Side-chain changes in a minibinder against barstar

The binding site on barstar, the barnase inhibitor, here from Zymobacter palmae, poses a mixed chemical problem. Aromatic and aliphatic side chains lie among many carboxylates and a few arginines, so a binder must cover nonpolar surface while accommodating charges of both signs. All structures and binding effects described here are computed, and none is measured.

Target sequence: MSIAIIEGKAIEKEKDVYVQVASQIDFGVGYGYNYHAFLDRLGYDLERPIHIVWKDHAVSKDVLGRDFDRLVDLMEQIKRDDERFCPEGERFTFSLE

Starting binder sequence: VNMEEFIYAYLAELIDDGDDDEAALRRRAYSDRAAVFRAYMRLAPGLPIGETWRQFRREYNRIFRELLRRRRQQ

Co-folded model of the target and the binder:
Amino acid sequence: MSIAIIEGKAIEKEKDVYVQVASQIDFGVGYGYNYHAFLDRLGYDLERPIHIVWKDHAVSKDVLGRDFDRLVDLMEQIKRDDERFCPEGERFTFSLE
Amino acid sequence: VNMEEFIYAYLAELIDDGDDDEAALRRRAYSDRAAVFRAYMRLAPGLPIGETWRQFRREYNRIFRELLRRRRQQ
């Protein structure tokens, strides 16, 4: 089980999300700390189960604007694909708190 | 049906017919991923879905990144 907590009050820019998650889940060598690398790891490369908790997400939404929405949409699509094709307990999931 | 060959055929066509914009190619490849997997499973019935999806995710991304890399080097 890989778990990461995003501290929403500490997010000042998009890269802070990539840094926080990679400090808690091993994203492997060559991780570029950007949107595409985040998609590559979470959507394609990493073993399940994975769970991400975005604490105080509303603060992050205010700071990041459309970039927040894009990241949530990405994670939602990954979650939905795993719900279709993976058994429970072997899925990517996430929570907005 | 060989998973790598199936994926390669699809992604090579997507990249050859697609926009020069790599961001647009990445969005399209990711958007199509689930449908391509379902098409593969119809040709390979009886494979365990969860394990096959795990393999497919990795092979799909690996092949896509390789094809993009080759395109950049033209």

The 74-residue binder meets the site with its second and third helices. Each step changes the working design, the best binder so far, and is compared with it.

Step 1. Glutamate in place of Arg65, on the third helix, lowers predicted affinity. The arginine sits near the target's Arg41, but the glutamate meets another like charge, the target's Asp40. Binder Arg57 and Arg58 also lose hydrogen bonds to the target backbone. The change is dropped.

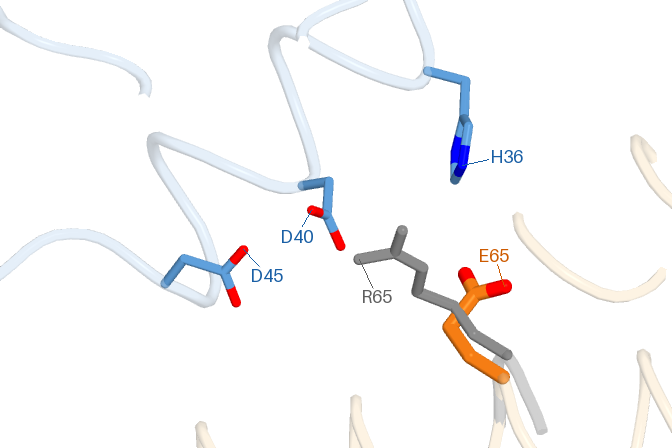
Glutamate (orange) in place of Arg65 (gray), with target His36, Asp40 and Asp45 (blue). Only one of the repeated predictions is pictured each time, with dashes for its possible hydrogen bonds; only those that persist from model to model count as bonds in the text.

Step 2. Phenylalanine in place of Arg54, also on the third helix, seems to leave predicted affinity intact. Salt bridges to target Glu47 and Glu90 give way to simple contact with Glu47, which suggests that they contribute little. Arg54 stays.

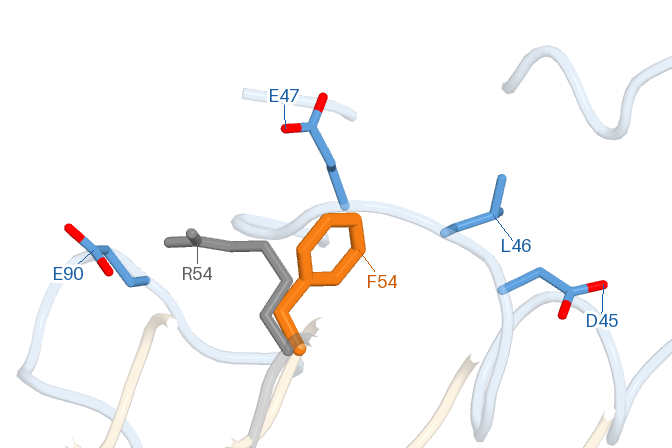
Phenylalanine in place of Arg54, with target Glu47 and Glu90.

Step 3. For lysine in place of Trp53 and glutamate in place of Arg57, the prediction is a large loss of affinity. On the third helix, Trp53 covers target Asp81 and Phe85 and hydrogen-bonds to Asp82, while Arg57 bonds to the backbone of target Tyr44 and Leu46. The variant has no reliable binding position, and the two effects cannot be separated. Both changes are dropped.

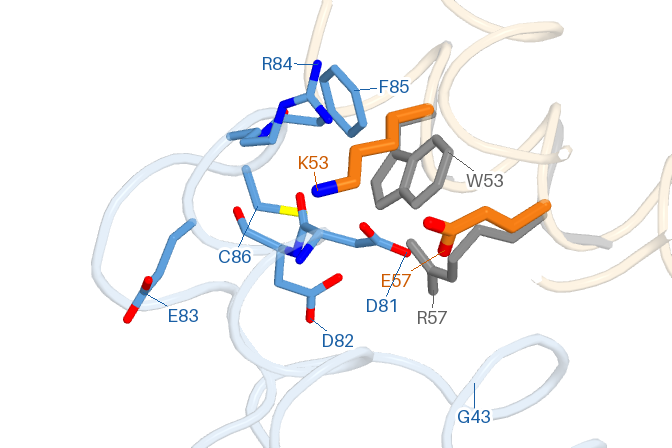
Lysine in place of Trp53 and glutamate in place of Arg57, laid onto the earlier pose, with target Gly43, Asp81, Asp82 and Phe85.

Step 4. With glycine in place of Asn61, predicted affinity comes out far ahead. This third-helix asparagine rests against target Tyr44 and hydrogen-bonds to Asp45, whereas glycine only grazes Tyr44. Binder Tyr30, Arg33 and Arg58 gain contact with target Gly43, Asp81 and Asp45, respectively, although Arg33 loses a backbone hydrogen bond. Removing the side chain may let the helices seat more snugly. Gly61 enters the working design.

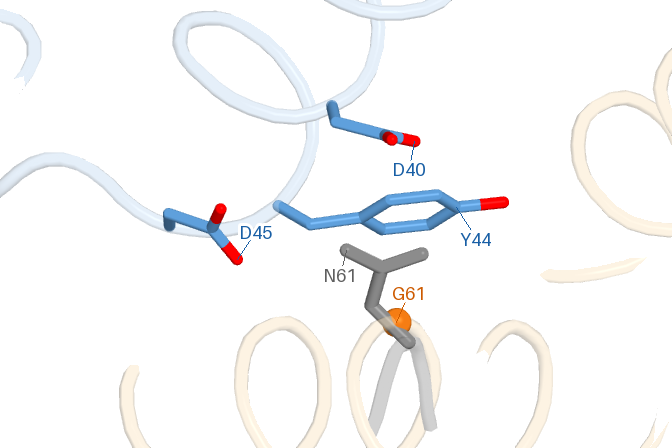
Glycine in place of Asn61, with target Asp40, Tyr44 and Asp45.

Step 5. Alanine in place of Tyr30, on the second helix, reduces predicted affinity. The ring spans a largely nonpolar target patch formed by Leu39, Gly43, Tyr44, Leu74, Gln77 and Ile78, while alanine just reaches Tyr44. New contacts elsewhere, including a salt bridge from binder Arg26 to target Asp40, apparently cannot replace that coverage. Tyr30 stays.

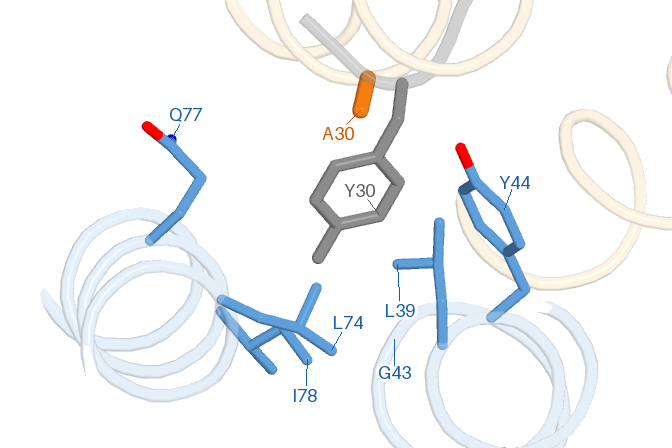
Alanine in place of Tyr30, with target Leu39, Tyr44, Leu74 and Ile78.

Step 6. Glutamine in place of Arg26 with histidine in place of Trp53 appears to diminish predicted affinity sharply. On the second helix, Arg26 leans on target His36; glutamine adds hydrogen bonds to His36 and Asp40. Histidine still meets target Phe85 but loses Asp81 and Asp82. The smaller ring is a plausible cause, though neither change is tested alone. Both are dropped.

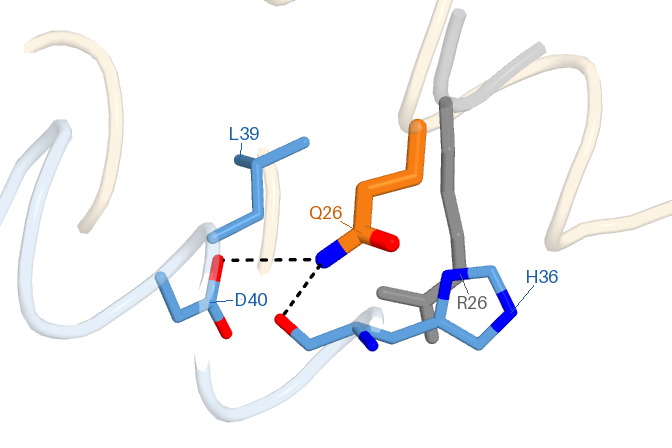
Glutamine in place of Arg26, with target His36, Leu39 and Asp40.

Step 7. For glutamine in place of Tyr60, the prediction is essentially no change in affinity. Both side chains lie against target Tyr44 from the third helix, so this contact does not seem to require a ring. Tyr60 stays.

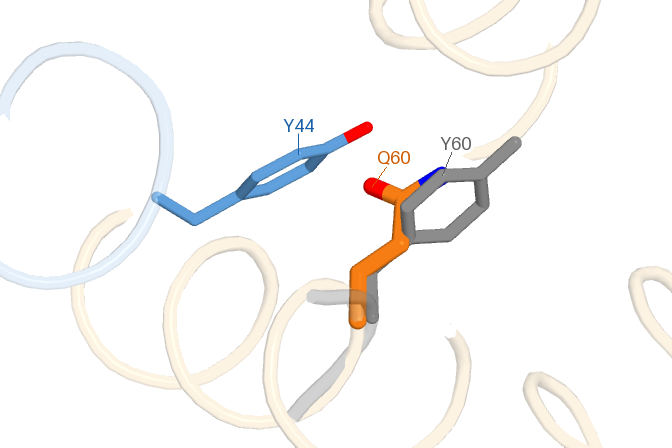
Glutamine in place of Tyr60, with target Tyr44.

Step 8. With valine in place of Arg57, predicted affinity comes out about even. Valine cannot hydrogen-bond to the backbone of target Tyr44 and Leu46, but binder Arg54 leaves target Glu47 and takes over both bonds, along with the proximity to target Arg48. This handover probably cushions the change. Arg57 stays.

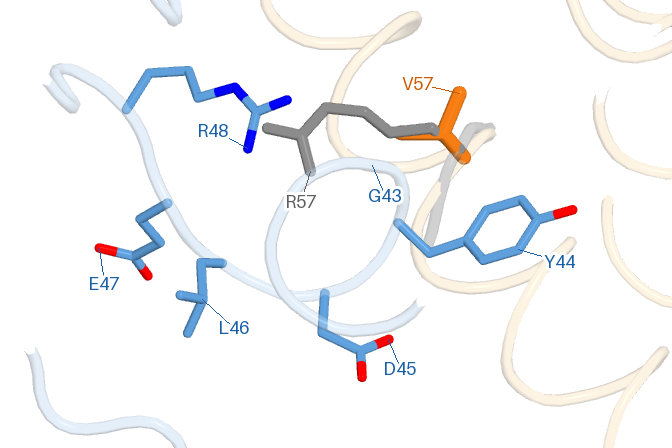
Valine in place of Arg57, with target Tyr44, Leu46, Glu47 and Arg48.

Step 9. Tyrosine in place of Arg57 with lysine in place of Tyr60 lowers predicted affinity greatly. Both original residues contact target Tyr44, and the variant cannot be placed on the target with confidence. Each position tolerates a different replacement singly, so either these particular side chains or their combination may be responsible. Neither is kept.

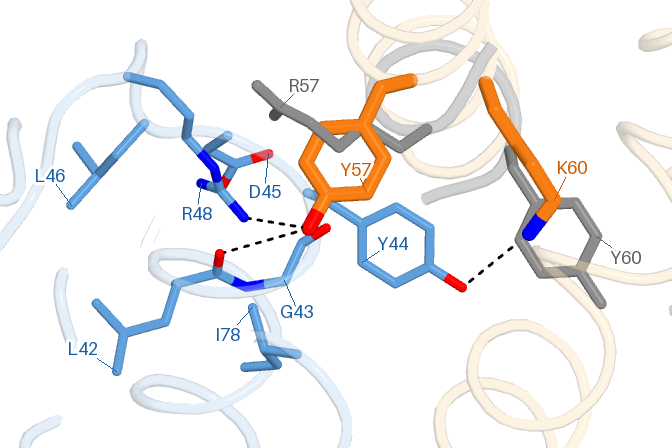
Tyrosine in place of Arg57 and lysine in place of Tyr60, with target Tyr44, Leu46 and Arg48.

Step 10. Glutamate in place of Arg38 with lysine in place of Arg58 seems to enhance predicted affinity. On the second helix, glutamate turns a like-charge encounter with target Arg84 into a salt bridge and preserves contact with Phe85. Lysine, like the arginine, touches target Asp45 and pairs with Glu47. The charge reversal is the likelier source of the gain, but it is not isolated. Both changes are carried forward.

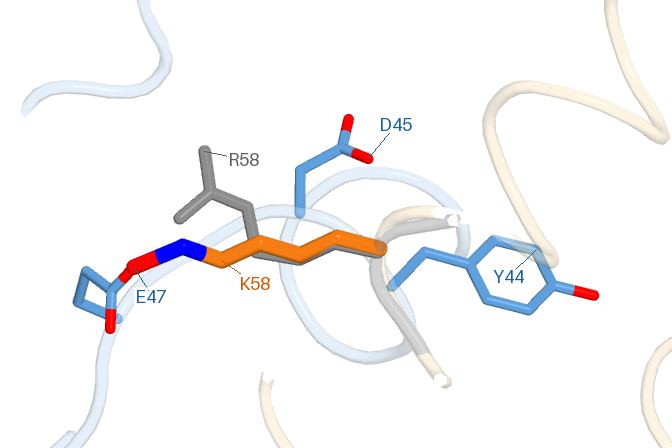
Lysine in place of Arg58, with target Tyr44, Asp45 and Glu47.

Step 11. For serine in place of Ala23, the prediction is roughly unchanged affinity. At this edge of the second helix, alanine has no steady target contact and serine only brushes target His36. Ala23 stays.

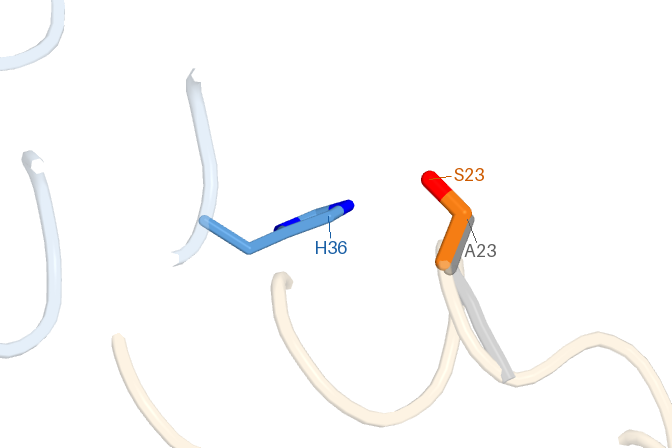
Serine in place of Ala23, with target His36.

Step 12. With aspartate in place of Arg27, predicted affinity comes out ahead. This second-helix arginine has no lasting target contact, whereas aspartate hydrogen-bonds to target His36. A short carboxylate appears well placed to accept a bond from the imidazole, even though binder Arg65 now lies near target Arg41. Asp27 joins the working design.

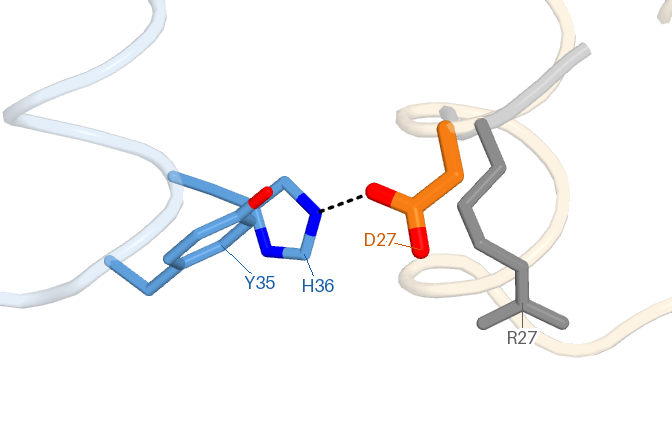
Aspartate in place of Arg27, with target Tyr35 and His36.

Step 13. Aspartate in place of Arg65 lowers predicted affinity. In the working design, the arginine forms salt bridges with target Asp40 and Asp45. Aspartate loses both and brings its negative charge near Asp40, as glutamate does in step 1, suggesting that the nearby acids matter more than target Arg41. Arg65 stays.

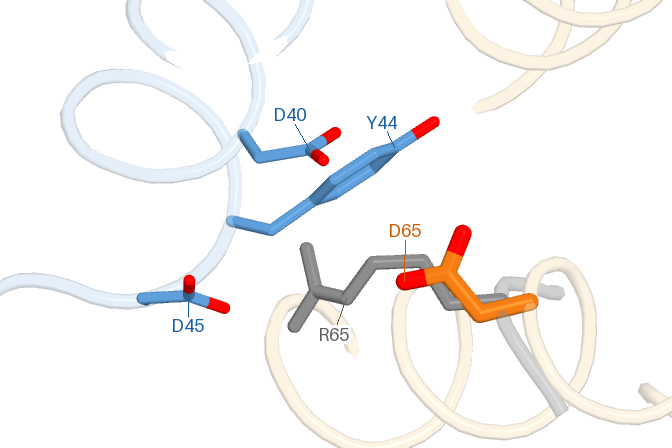
Aspartate in place of Arg65, with target Asp40, Tyr44 and Asp45.

Step 14. Glutamine in place of Asp27 appears to diminish predicted affinity. The longer, neutral side chain gives up the hydrogen bond to target His36 and only skims Tyr35, which supports the inference that this bond is useful. Asp27 stays.

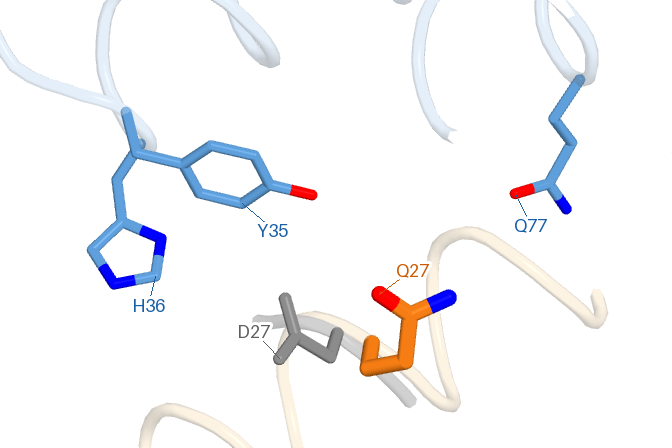
Glutamine in place of Asp27, with target Tyr35, His36 and Gln77.

Step 15. For glutamate in place of Ala23 and tyrosine in place of Trp53, the prediction is little change in affinity. Glutamate settles against target His36. Tyrosine loses target Asp81 and Asp82 but keeps Phe85 and reaches Cys86. Another large ring may suffice, or the two changes may offset each other. Neither is adopted.

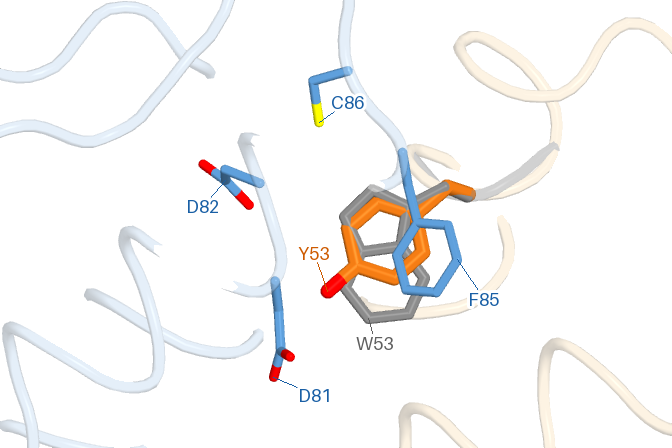
Tyrosine in place of Trp53, with target Asp81, Asp82, Phe85 and Cys86.

Step 16. With glycine in place of Arg54, predicted affinity comes out about even. The salt bridge to target Glu47 disappears without replacement. As in step 2, it seems dispensable, perhaps because binder residue 58 also pairs with Glu47. Arg54 stays.

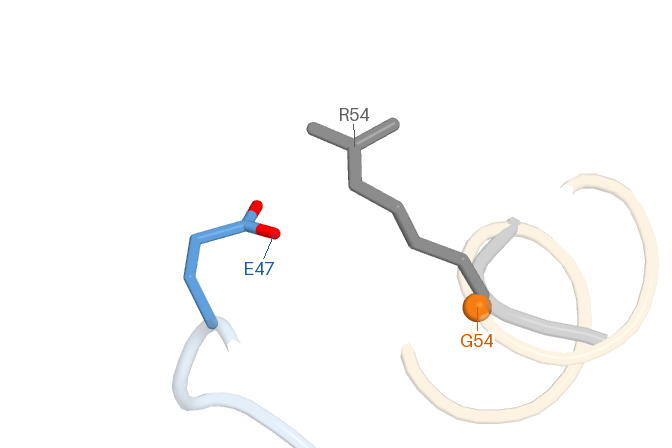
Glycine in place of Arg54, with target Glu47.

Step 17. Serine in place of Trp53 with tyrosine in place of Lys58 lowers predicted affinity greatly. Serine makes no steady contact, and the binder adopts a different pose. Tyr58 leaves target Asp45 and Glu47 for Tyr44 and the Asp81, Asp82 and Phe85 surface that tryptophan otherwise occupies. The vacancy may encourage this shift, but the changes are not separated. Both are dropped.

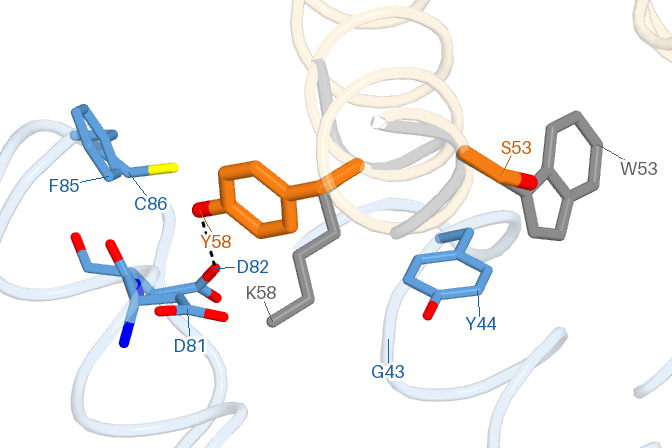
Tyrosine in place of Lys58 and serine in place of Trp53, with the old binder laid onto the new pose and target Tyr44, Asp81, Asp82 and Phe85 drawn.

Step 18. Leucine in place of Phe37, on the second helix, seems to diminish predicted affinity. Both side chains contact target Phe85, so the contacts alone do not explain the loss, though ring against ring may fit better. Phe37 stays.

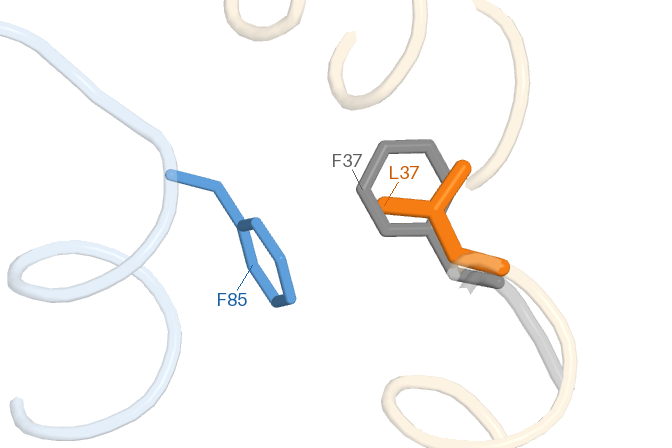
Leucine in place of Phe37, with target Phe85.

The best design is the one reached in step 12, carrying Asp27, Glu38, Lys58 and Gly61. It has a confidently modelled interface and far better predicted affinity than the starting binder.

Final binder sequence: VNMEEFIYAYLAELIDDGDDDEAALRDRAYSDRAAVFEAYMRLAPGLPIGETWRQFRKEYGRIFRELLRRRRQQ

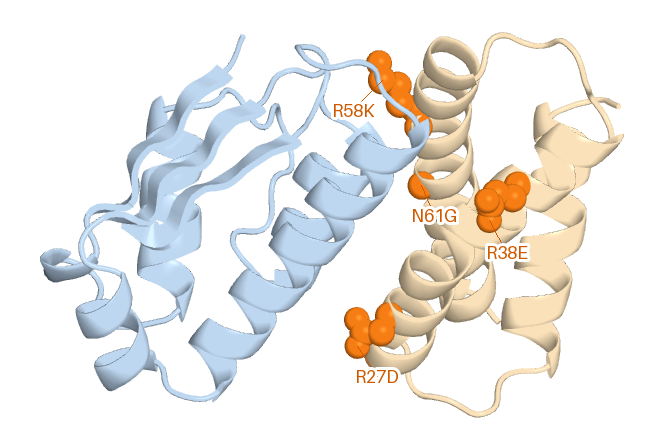
The final complex, with the target pale blue, the binder pale orange and side chains that differ from the start as orange spheres.

Against this target, the predictions favor aromatic coverage of two patches. Binder Tyr30 covers the surface around target Leu39, Tyr44 and Leu74, while binder Phe37 and Trp53, flanked by Ala34 and Ile49, surround target Phe85. Smaller side chains at 30 or 37 are disfavored. Lysine, histidine and serine at 53 each accompany a large predicted loss, though always with a second change; tyrosine appears tolerable. At 61, facing target Tyr44, glycine is strongly preferred to asparagine.

Around these patches, the predictions favor matching polar groups locally: aspartate at 27 for target His36, arginine rather than an acid at 65 for target Asp40 and Asp45, and, as a pair, glutamate at 38 for target Arg84 with lysine at 58 for target Glu47. Binder positions 23, 54, 57 and 60 accept the single changes tried, but an arginine able to reach the target backbone at Tyr44 and Leu46 seems worth keeping, and tyrosine at 57 combined with lysine at 60 is best avoided.